# Side-chain preferences of a minibinder against an Actinomycetota endonuclease

The target is an endonuclease from Actinomycetota.

Target sequence: MIPSAGAPGHRHDDPVPPHQPDRSTRLEQALSRDGADCTWCRREFDRNTRPTTDHLVPKVKGGPSWLENELAACPRCNRARGHTSPVDWLAECERRGWSPDRPRVTALLRSLEAAIATHGGQRRARHYLSAQLRRLDRGTDNSRN

Starting binder sequence: MLEEPREVLRDPDIRLENVVKYARFAIRMAPYEVPDPAEAARYQAELREVLATLERRLEREERAA

This is the structural model for those sequences.
Amino acid sequence: MIPSAGAPGHRHDDPVPPHQPDRSTRLEQALSRDGADCTWCRREFDRNTRPTTDHLVPKVKGGPSWLENELAACPRCNRARGHTSPVDWLAECERRGWSPDRPRVTALLRSLEAAIATHGGQRRARHYLSAQLRRLDRGTDNSRN
Amino acid sequence: MLEEPREVLRDPDIRLENVVKYARFAIRMAPYEVPDPAEAARYQAELREVLATLERRLEREERAA
């Protein structure tokens, strides 16, 4: 074993992230954070419109199962979005004449950026997220799709 | 998940209006999410107590704004 490989200062020295709670607990936390409505169509959740977990960075793009990468969406919006990027999907929702919660999504993207910076790792998600944030900084019109 | 409504009162970063909406949602959903009716009723009673506290705090914040 080479001693310098494990020496302090050779990698980001953030603590190992705490264990994230289970998925159902994280969904409750997202609802408490965001107010129990669908992020995309803004319908209030009830027995007929149940909340589901949607991911800012899709899992297939390396998105972690972290509260910071999760928001509540109704089943119809979750299915319709599929793996569309959050910036593209915001624009599509607005093109349809909807009023998606753009401030919530923007705040969540920046919160996820901070969480990744703190905990390290998540290389694929970090790359994806950086591209999404650059698009937001240039504005949100469809010319970027 | 009887402890989660009370945990909300301890989080300093929580926006009160969002938590009020969540508490109302949880009360609406308890009969459909908690299989035992007696347990659902106890959960709703606890949520109503928490909600009353949150609504008083929210009202004070709105008056101060």
């Amino acid at each position: 074993m080479i001693p310098s490989a494990g020496a302090p200062g050779h990698r980001h020295d953030d603590p190992v992230p705490p264990h994230q709670p289970d998925r159902s607990t994280r969904l409750e936390q997202a609802l408490s954070r965001d107010g129990a409505d669908c992020t995309w169509c803004r319908r209030e959740f009830d027995r007929n419109t149940r909340p589901t977990t949607d991911h800012l960075v899709p899992k297939v793009k390396g998105g972690p199962s972290w509260l910071e990468n999760e928001l509540a969406a109704c089943p119809r919006c979750n299915r319709a979005r599929g793996h569309t990027s959050p910036v593209d999907w915001l624009a599509e929702c607005e093109r349809r004449g909807w009023s998606p919660d753009r401030p919530r999504v923007t705040a969540l993207l920046r919160s996820l950026e901070a969480a990744i910076a703190t905990h390290g790792g998540q290389r694929r998600a970090r790359h994806y997220l950086s591209a999404q944030l650059r698009r937001l900084d240039r504005g949100t019109d469809n010319s970027r799709n | 998940m009887l402890e989660e409504p009370r945990e909300v009162l301890r989080d300093p970063d929580i926006r009160l209006e969002n938590v009020v909406k969540y508490a109302r949602f949880a009360i609406r959903m308890a009969p459909y999410e908690v299989p035992d009716p007696a347990e659902a009723a106890r959960y709703q009673a606890e949520l109503r107590e928490v909600l009353a506290t949150l609504e008083r705090r929210l009202e004070r914040e709105e008056r101060a704004a």

All structures and binding outcomes described here come from computational prediction, and none has been measured.

## 1. Y32D

Y32, on the binder's second helix, lies against target R47 and hydrogen-bonds to it. Carrying Y32D, the binder is predicted to bind better than the starting design, and the edit is kept. The aspartate still touches R47 and forms a salt bridge with target R50, suggesting that a negative charge suits these arginines better than an aromatic ring.

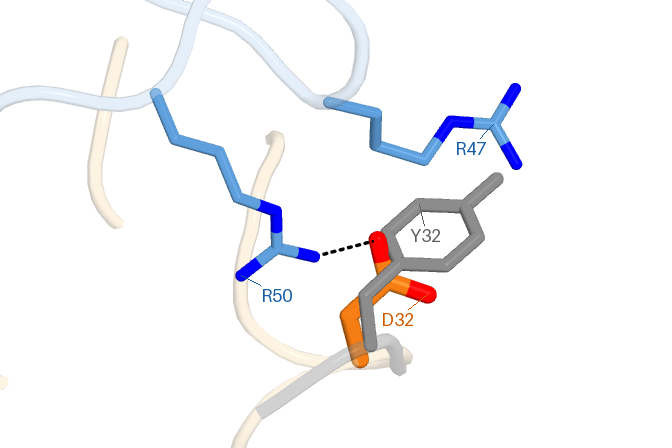
Y32D beside target R47 and R50, with the old side chain in gray, the new one in orange and target residues in blue. Only one of the repeated predictions is pictured each time, with dashes for its possible hydrogen bonds; the text goes by what most predictions agree on, which may be fewer bonds.

## 2. Y22S and F25D

On the same helix, Y22 contacts target L31 and S32, while F25 rests against target L31, A36, F45 and P51. As a variant of the best design so far, the Y22S and F25D mutant is a weaker predicted binder. It adopts a different pose, with S22 hydrogen-bonding to target V60 and R124 and D25 making no lasting contact. Losing the rings probably undoes the hydrophobic fit, although the effects of the two edits cannot be separated.

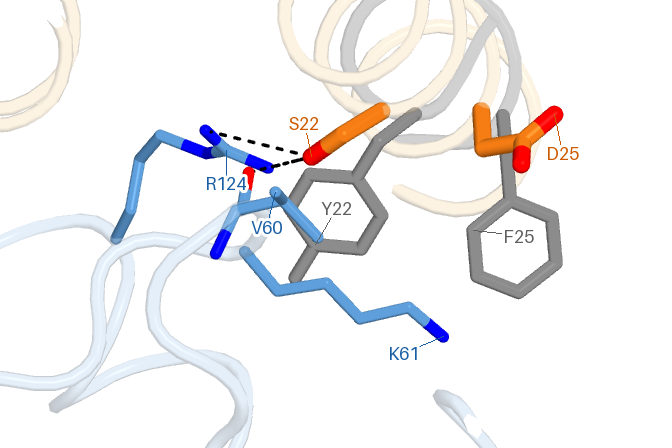
Y22S and F25D with target V60, K61 and R124, the old binder laid onto the new pose.

## 3. R28V

Binder R28, in helix 2, hydrogen-bonds to the backbone of target F45. With R28V, the binder is expected to hold the target about as tightly as the best design so far, and the edit is not kept. V28 touches target R47 and makes a backbone hydrogen bond to it, which may offset the lost bond.

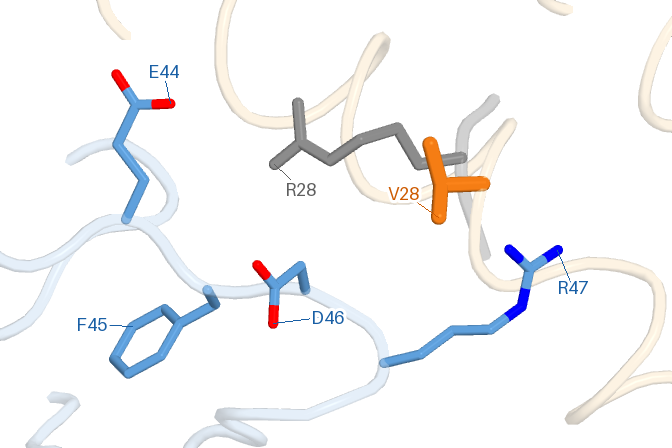
R28V with target E44, F45, D46 and R47.

## 4. F25E

F25E places a carboxylate where the binder's ring meets target L31, A36, F45 and P51. This mutant greatly underperforms the best design so far in predicted binding. It cannot be placed reliably on the target, plausibly because burying a charge against nonpolar residues is costly.

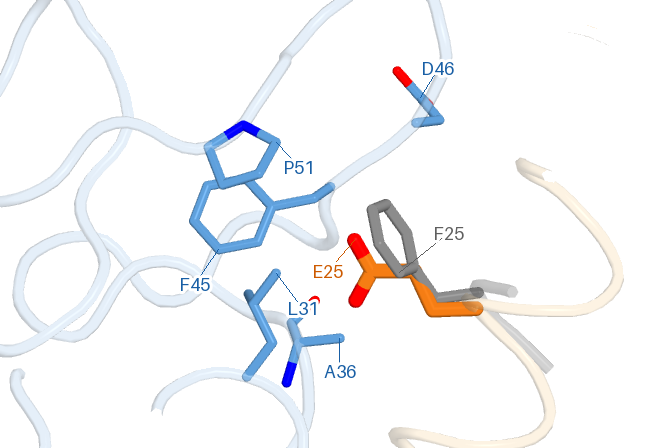
F25E laid onto the earlier design's pose, with target L31, A36, F45, D46 and P51.

## 5. F25L

F25L offers the same target patch a smaller side chain that is still hydrophobic. Predicted binding moves downward from the best design so far. Leucine retains target A36 and F45 but loses L31 and P51, so the patch appears to need the breadth of phenylalanine as well as its nonpolar character.

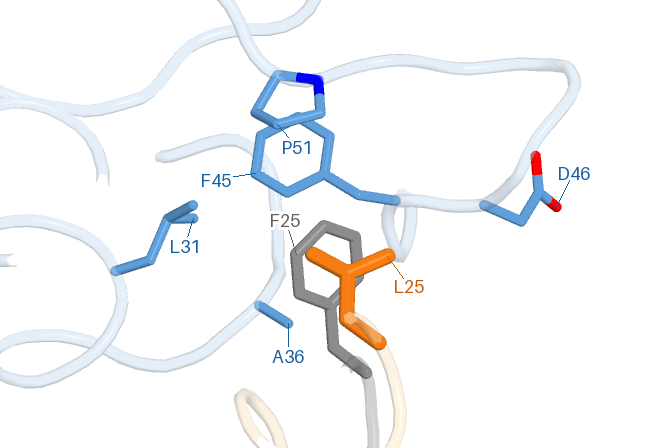
F25L with target L31, A36, F45, D46 and P51.

## 6. N18I

Binder N18, in helix 2, sits against target R33, D34 and G35 and hydrogen-bonds to the R33 backbone. Carrying N18I, the binder is impaired in predicted binding relative to the best design so far. Isoleucine touches the same residues, but its side chain cannot hydrogen-bond. That loss seems to outweigh a new salt bridge between binder K21 and target D37.

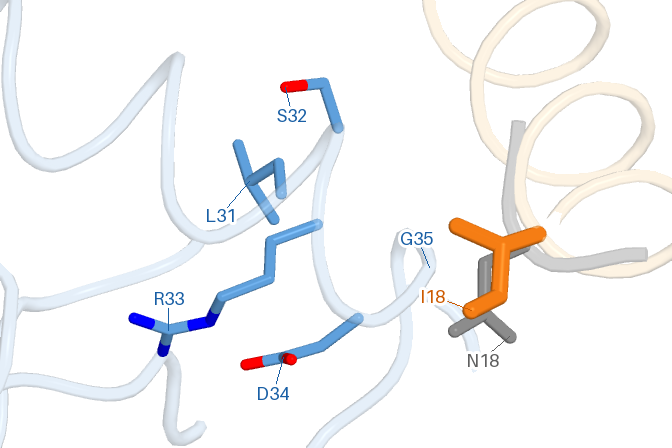
N18I with target L31, S32, R33, D34 and G35.

## 7. E3R

E3 lies in the binder's N-terminal loop and has no lasting contact with the target. As a variant of the best design so far, E3R is a stronger predicted binder, and it is carried forward with Y32D. The arginine lies against target E28 and S32 and hydrogen-bonds to S32, which binder I14 now also touches. A long, positive side chain probably suits the surroundings of acidic E28 better than another acid.

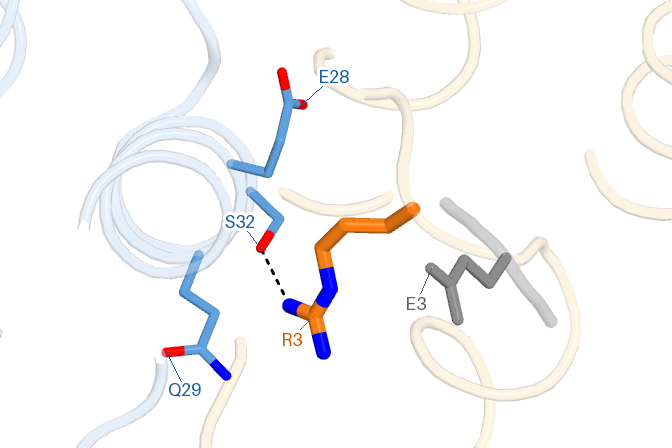
E3R with target E28, Q29 and S32.

## 8. E33D

Binder E33, in helix 2, forms a salt bridge with target R50. With E33D, the binder is expected to hold the target more loosely than the best design so far. Aspartate only grazes R50, and other contacts disappear, including the hydrogen bond from binder R3 to target S32. Since the charge is unchanged, shorter reach is the likely cause.

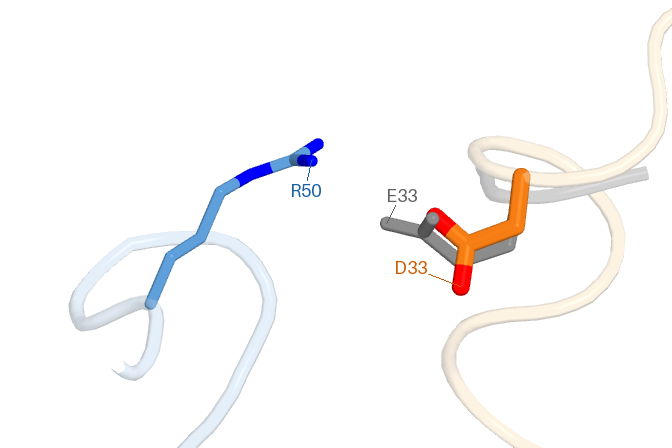
E33D with target R50.

## 9. N18F

N18F puts an aromatic ring in place of the binder amide that bonds to the backbone of target R33. The mutant falls far short of the best design so far in computed binding. Phenylalanine still touches target R33, D34 and G35 but, like isoleucine, lacks the hydrogen bond. Its greater bulk may explain the larger penalty.

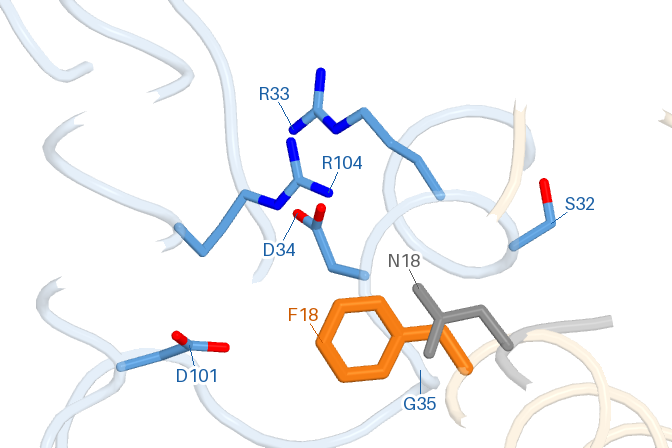
N18F with target S32, R33, D34, G35, D101 and R104.

## 10. M29F

Binder M29, in helix 2, rests against target loop residues D46 and R47. M29F lowers predicted binding relative to the best design so far. The ring keeps those contacts and adds target R50 and P51, so the contacts alone do not explain the decline. Flexible methionine may simply fit the loop better.

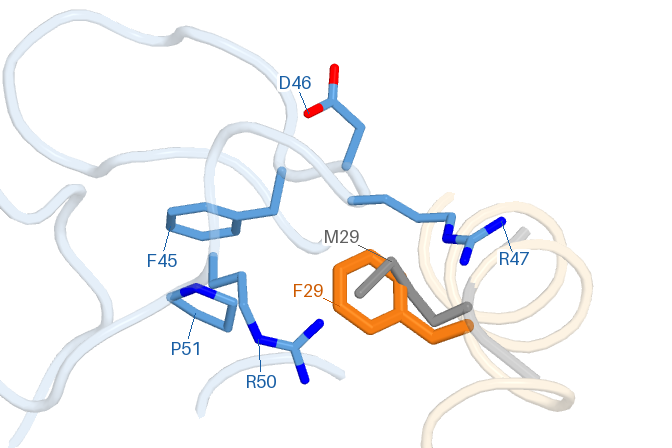
M29F with target F45, D46, R47, R50 and P51.

## 11. N18E

N18E brings a longer, acidic side chain to the binder position facing target R33, D34 and G35. Carrying it, the binder is severely impaired in predicted binding relative to the best design so far. No dependable pose emerges. Glutamate cannot donate a hydrogen bond as asparagine does, and target D34 may also repel it.

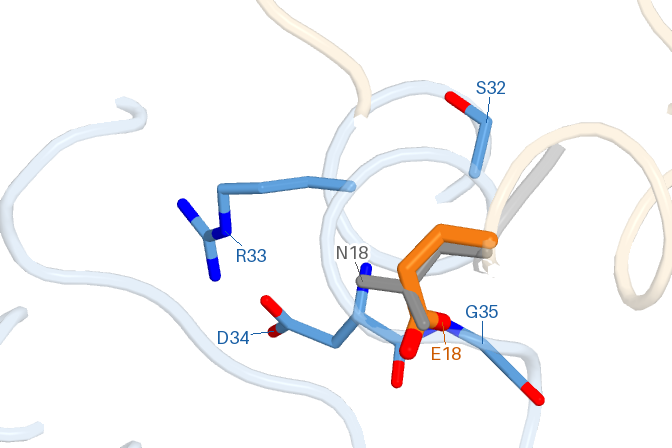
N18E laid onto the earlier design's pose, with target S32, R33, D34 and G35.

## 12. K21E

Binder K21, a helical turn beyond N18, touches target G35. As a variant of the best design so far, K21E is a much weaker predicted binder. Its placement is uncertain, but target G35 lies between acidic D34 and D37, which may make a negative charge unwelcome here.

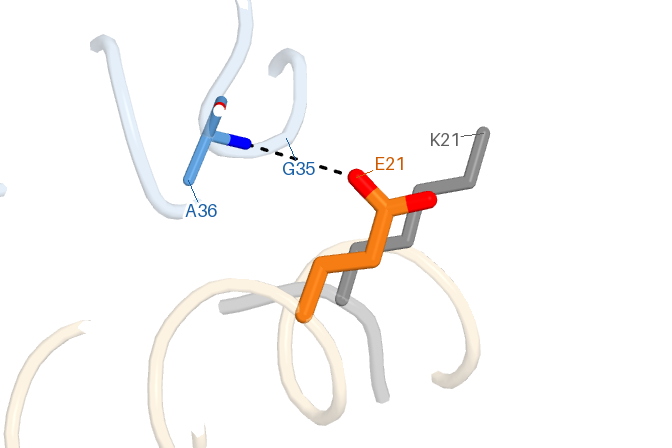
K21E with target G35 and A36.

## 13. N18D and K21T

These edits alter both the binder amide that bonds to target R33 and the lysine that touches target G35. With N18D and K21T, the binder is expected to hold the target far more loosely than the best design so far. No reliable arrangement is found. Losing a hydrogen-bond donor and becoming more negative near target D34 could both contribute, but neither edit can be singled out.

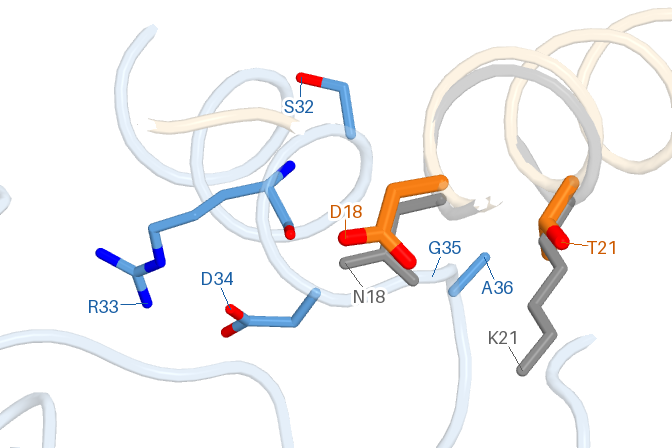
N18D and K21T laid onto the earlier design's pose, with target S32, R33, D34, G35 and A36.

## 14. M29H

M29H substitutes a polar ring for the binder methionine lying along target D46 and R47. This mutant underperforms the best design so far by a wide margin in predicted binding. Its pose is unresolved. Histidine fares worse than phenylalanine, suggesting that polarity adds to the cost of a rigid ring.

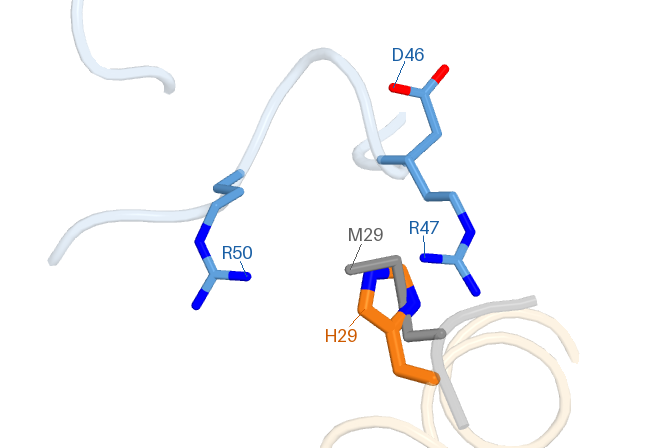
M29H with target D46, R47 and R50.

## 15. M29D

M29D presents a short, acidic side chain to the same target residues, D46 and R47. Predicted binding drops steeply from the best design so far, and the binder has no well-defined placement. Despite the nearby target arginines, this position seems to need nonpolar contact, and D46 may repel the added charge.

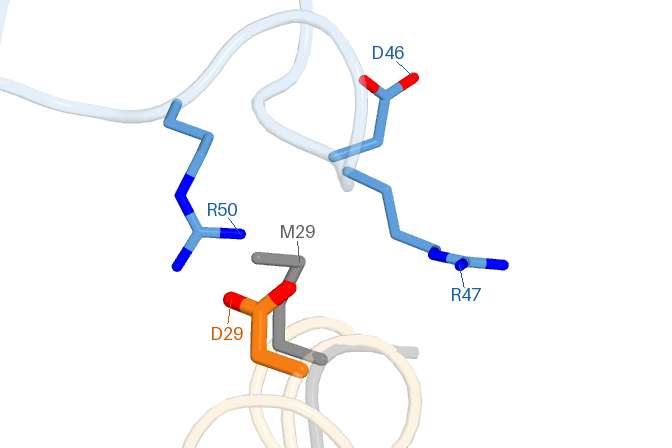
M29D laid onto the earlier design's pose, with target D46, R47 and R50.

## 16. E4D

E4, beside R3 in the binder's N-terminal loop, makes no persistent target contact. Carrying E4D, the binder is improved in predicted binding over the best design so far, and the edit is kept. D4 does not engage the target either, although binder V8 now touches target S32. The effect may be indirect, through the way the loop settles.

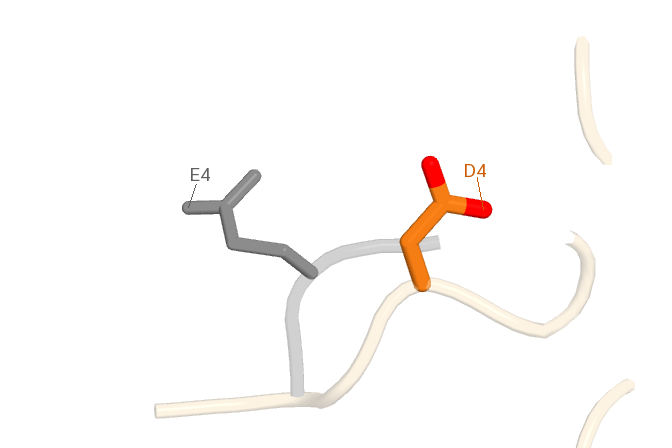
E4D, with no target residue close enough to be drawn.

## 17. V8Y

Binder V8, in helix 1, touches target S32. As a variant of the best design so far, V8Y is a weaker predicted binder. Tyrosine keeps that contact, but the pose shifts, and binder R3 loses its contacts with target E28 and Q29 and its hydrogen bond to S32. The large ring probably crowds this edge of the interface.

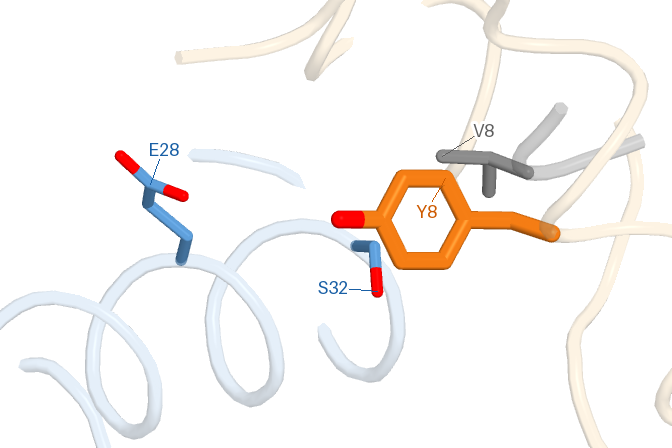
V8Y with target E28 and S32.

## 18. L9A and E62R

Neither L9, in binder helix 1, nor E62, in helix 3, has a lasting target contact. With L9A and E62R, the binder is expected to hold the target more tightly than the best design so far, and both edits are kept. The new residues also stay out of the interface. Elsewhere, binder R3 gains a salt bridge with target E28 and binder P31 meets target R47, while binder E33 loses its bridge to target R50. Any benefit appears indirect and cannot be assigned to either edit.

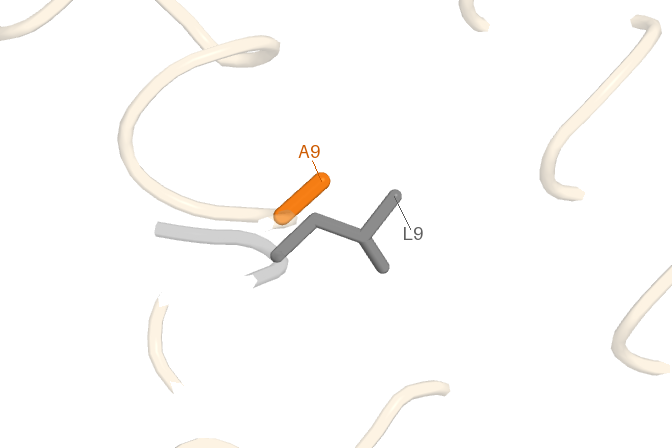
L9A, with no target residue close enough to be drawn.

## 19. R3N

Binder R3 now forms a salt bridge with target E28 and a hydrogen bond with target S32. R3N moves predicted binding downward from the best design so far. Asparagine only brushes target E28, Q29 and S32, and binder Y22 loses a hydrogen bond to E28, although binder M1 gains a backbone bond there. Arginine's advantage over both asparagine and glutamate suggests that reach and positive charge matter.

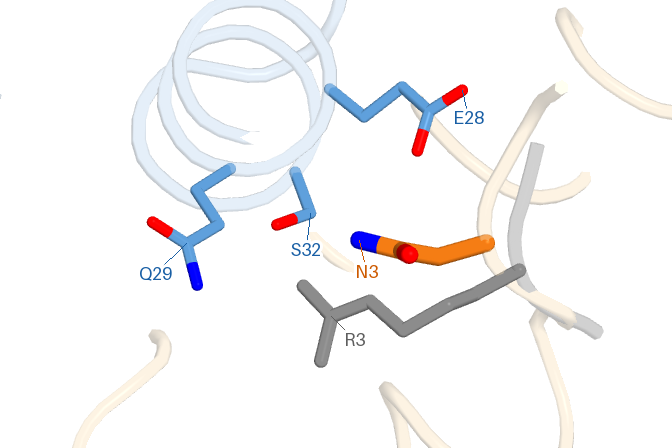
R3N with target E28, Q29 and S32.

## What the target wants from a binder

The best design overall is mutant 18, which carries E3R, E4D, L9A, Y32D and E62R. It is predicted to bind far better than the starting design, and its interface is modelled with confidence.

Final binder sequence: MLRDPREVARDPDIRLENVVKYARFAIRMAPDEVPDPAEAARYQAELREVLATLERRLERERRAA

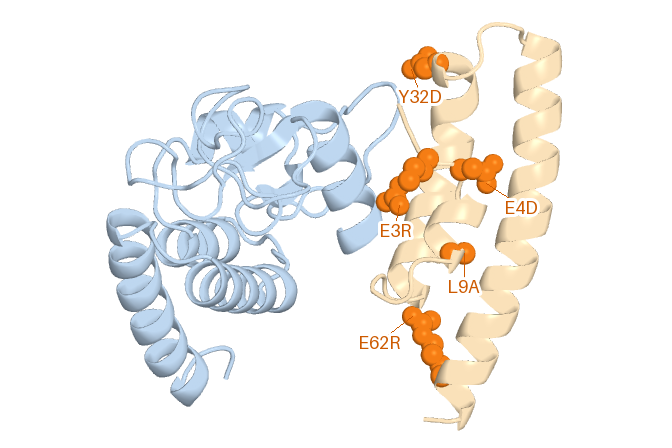
The whole final complex, with the target in pale blue, the binder in pale orange and side chains that differ from the start as orange spheres.

The predictions favor an interface carried by binder helix 2. At its center, they prefer a broad hydrophobic ring at position 25, against target L31, A36 and F45, and a flexible nonpolar methionine at 29, along target D46 and R47. Position 18 is best served by a small neutral amide that bonds to the target R33 backbone, and position 21 by lysine rather than an acid. Binder Y22 contacts target E28, L31 and S32 but is never edited alone, while position 28 tolerates valine.

At the edges, the predictions favor complementary charges: aspartate at binder position 32 for target R47 and R50, and arginine at position 3 for target E28. Glutamate is preferred to aspartate at position 33, although its salt bridge is absent from the final model.

The changes to avoid, by the same predictions, are acids at binder positions 18, 21, 25 and 29, hydrophobic replacements at 18, rings at 8 and 29, and smaller side chains at 3 and 25.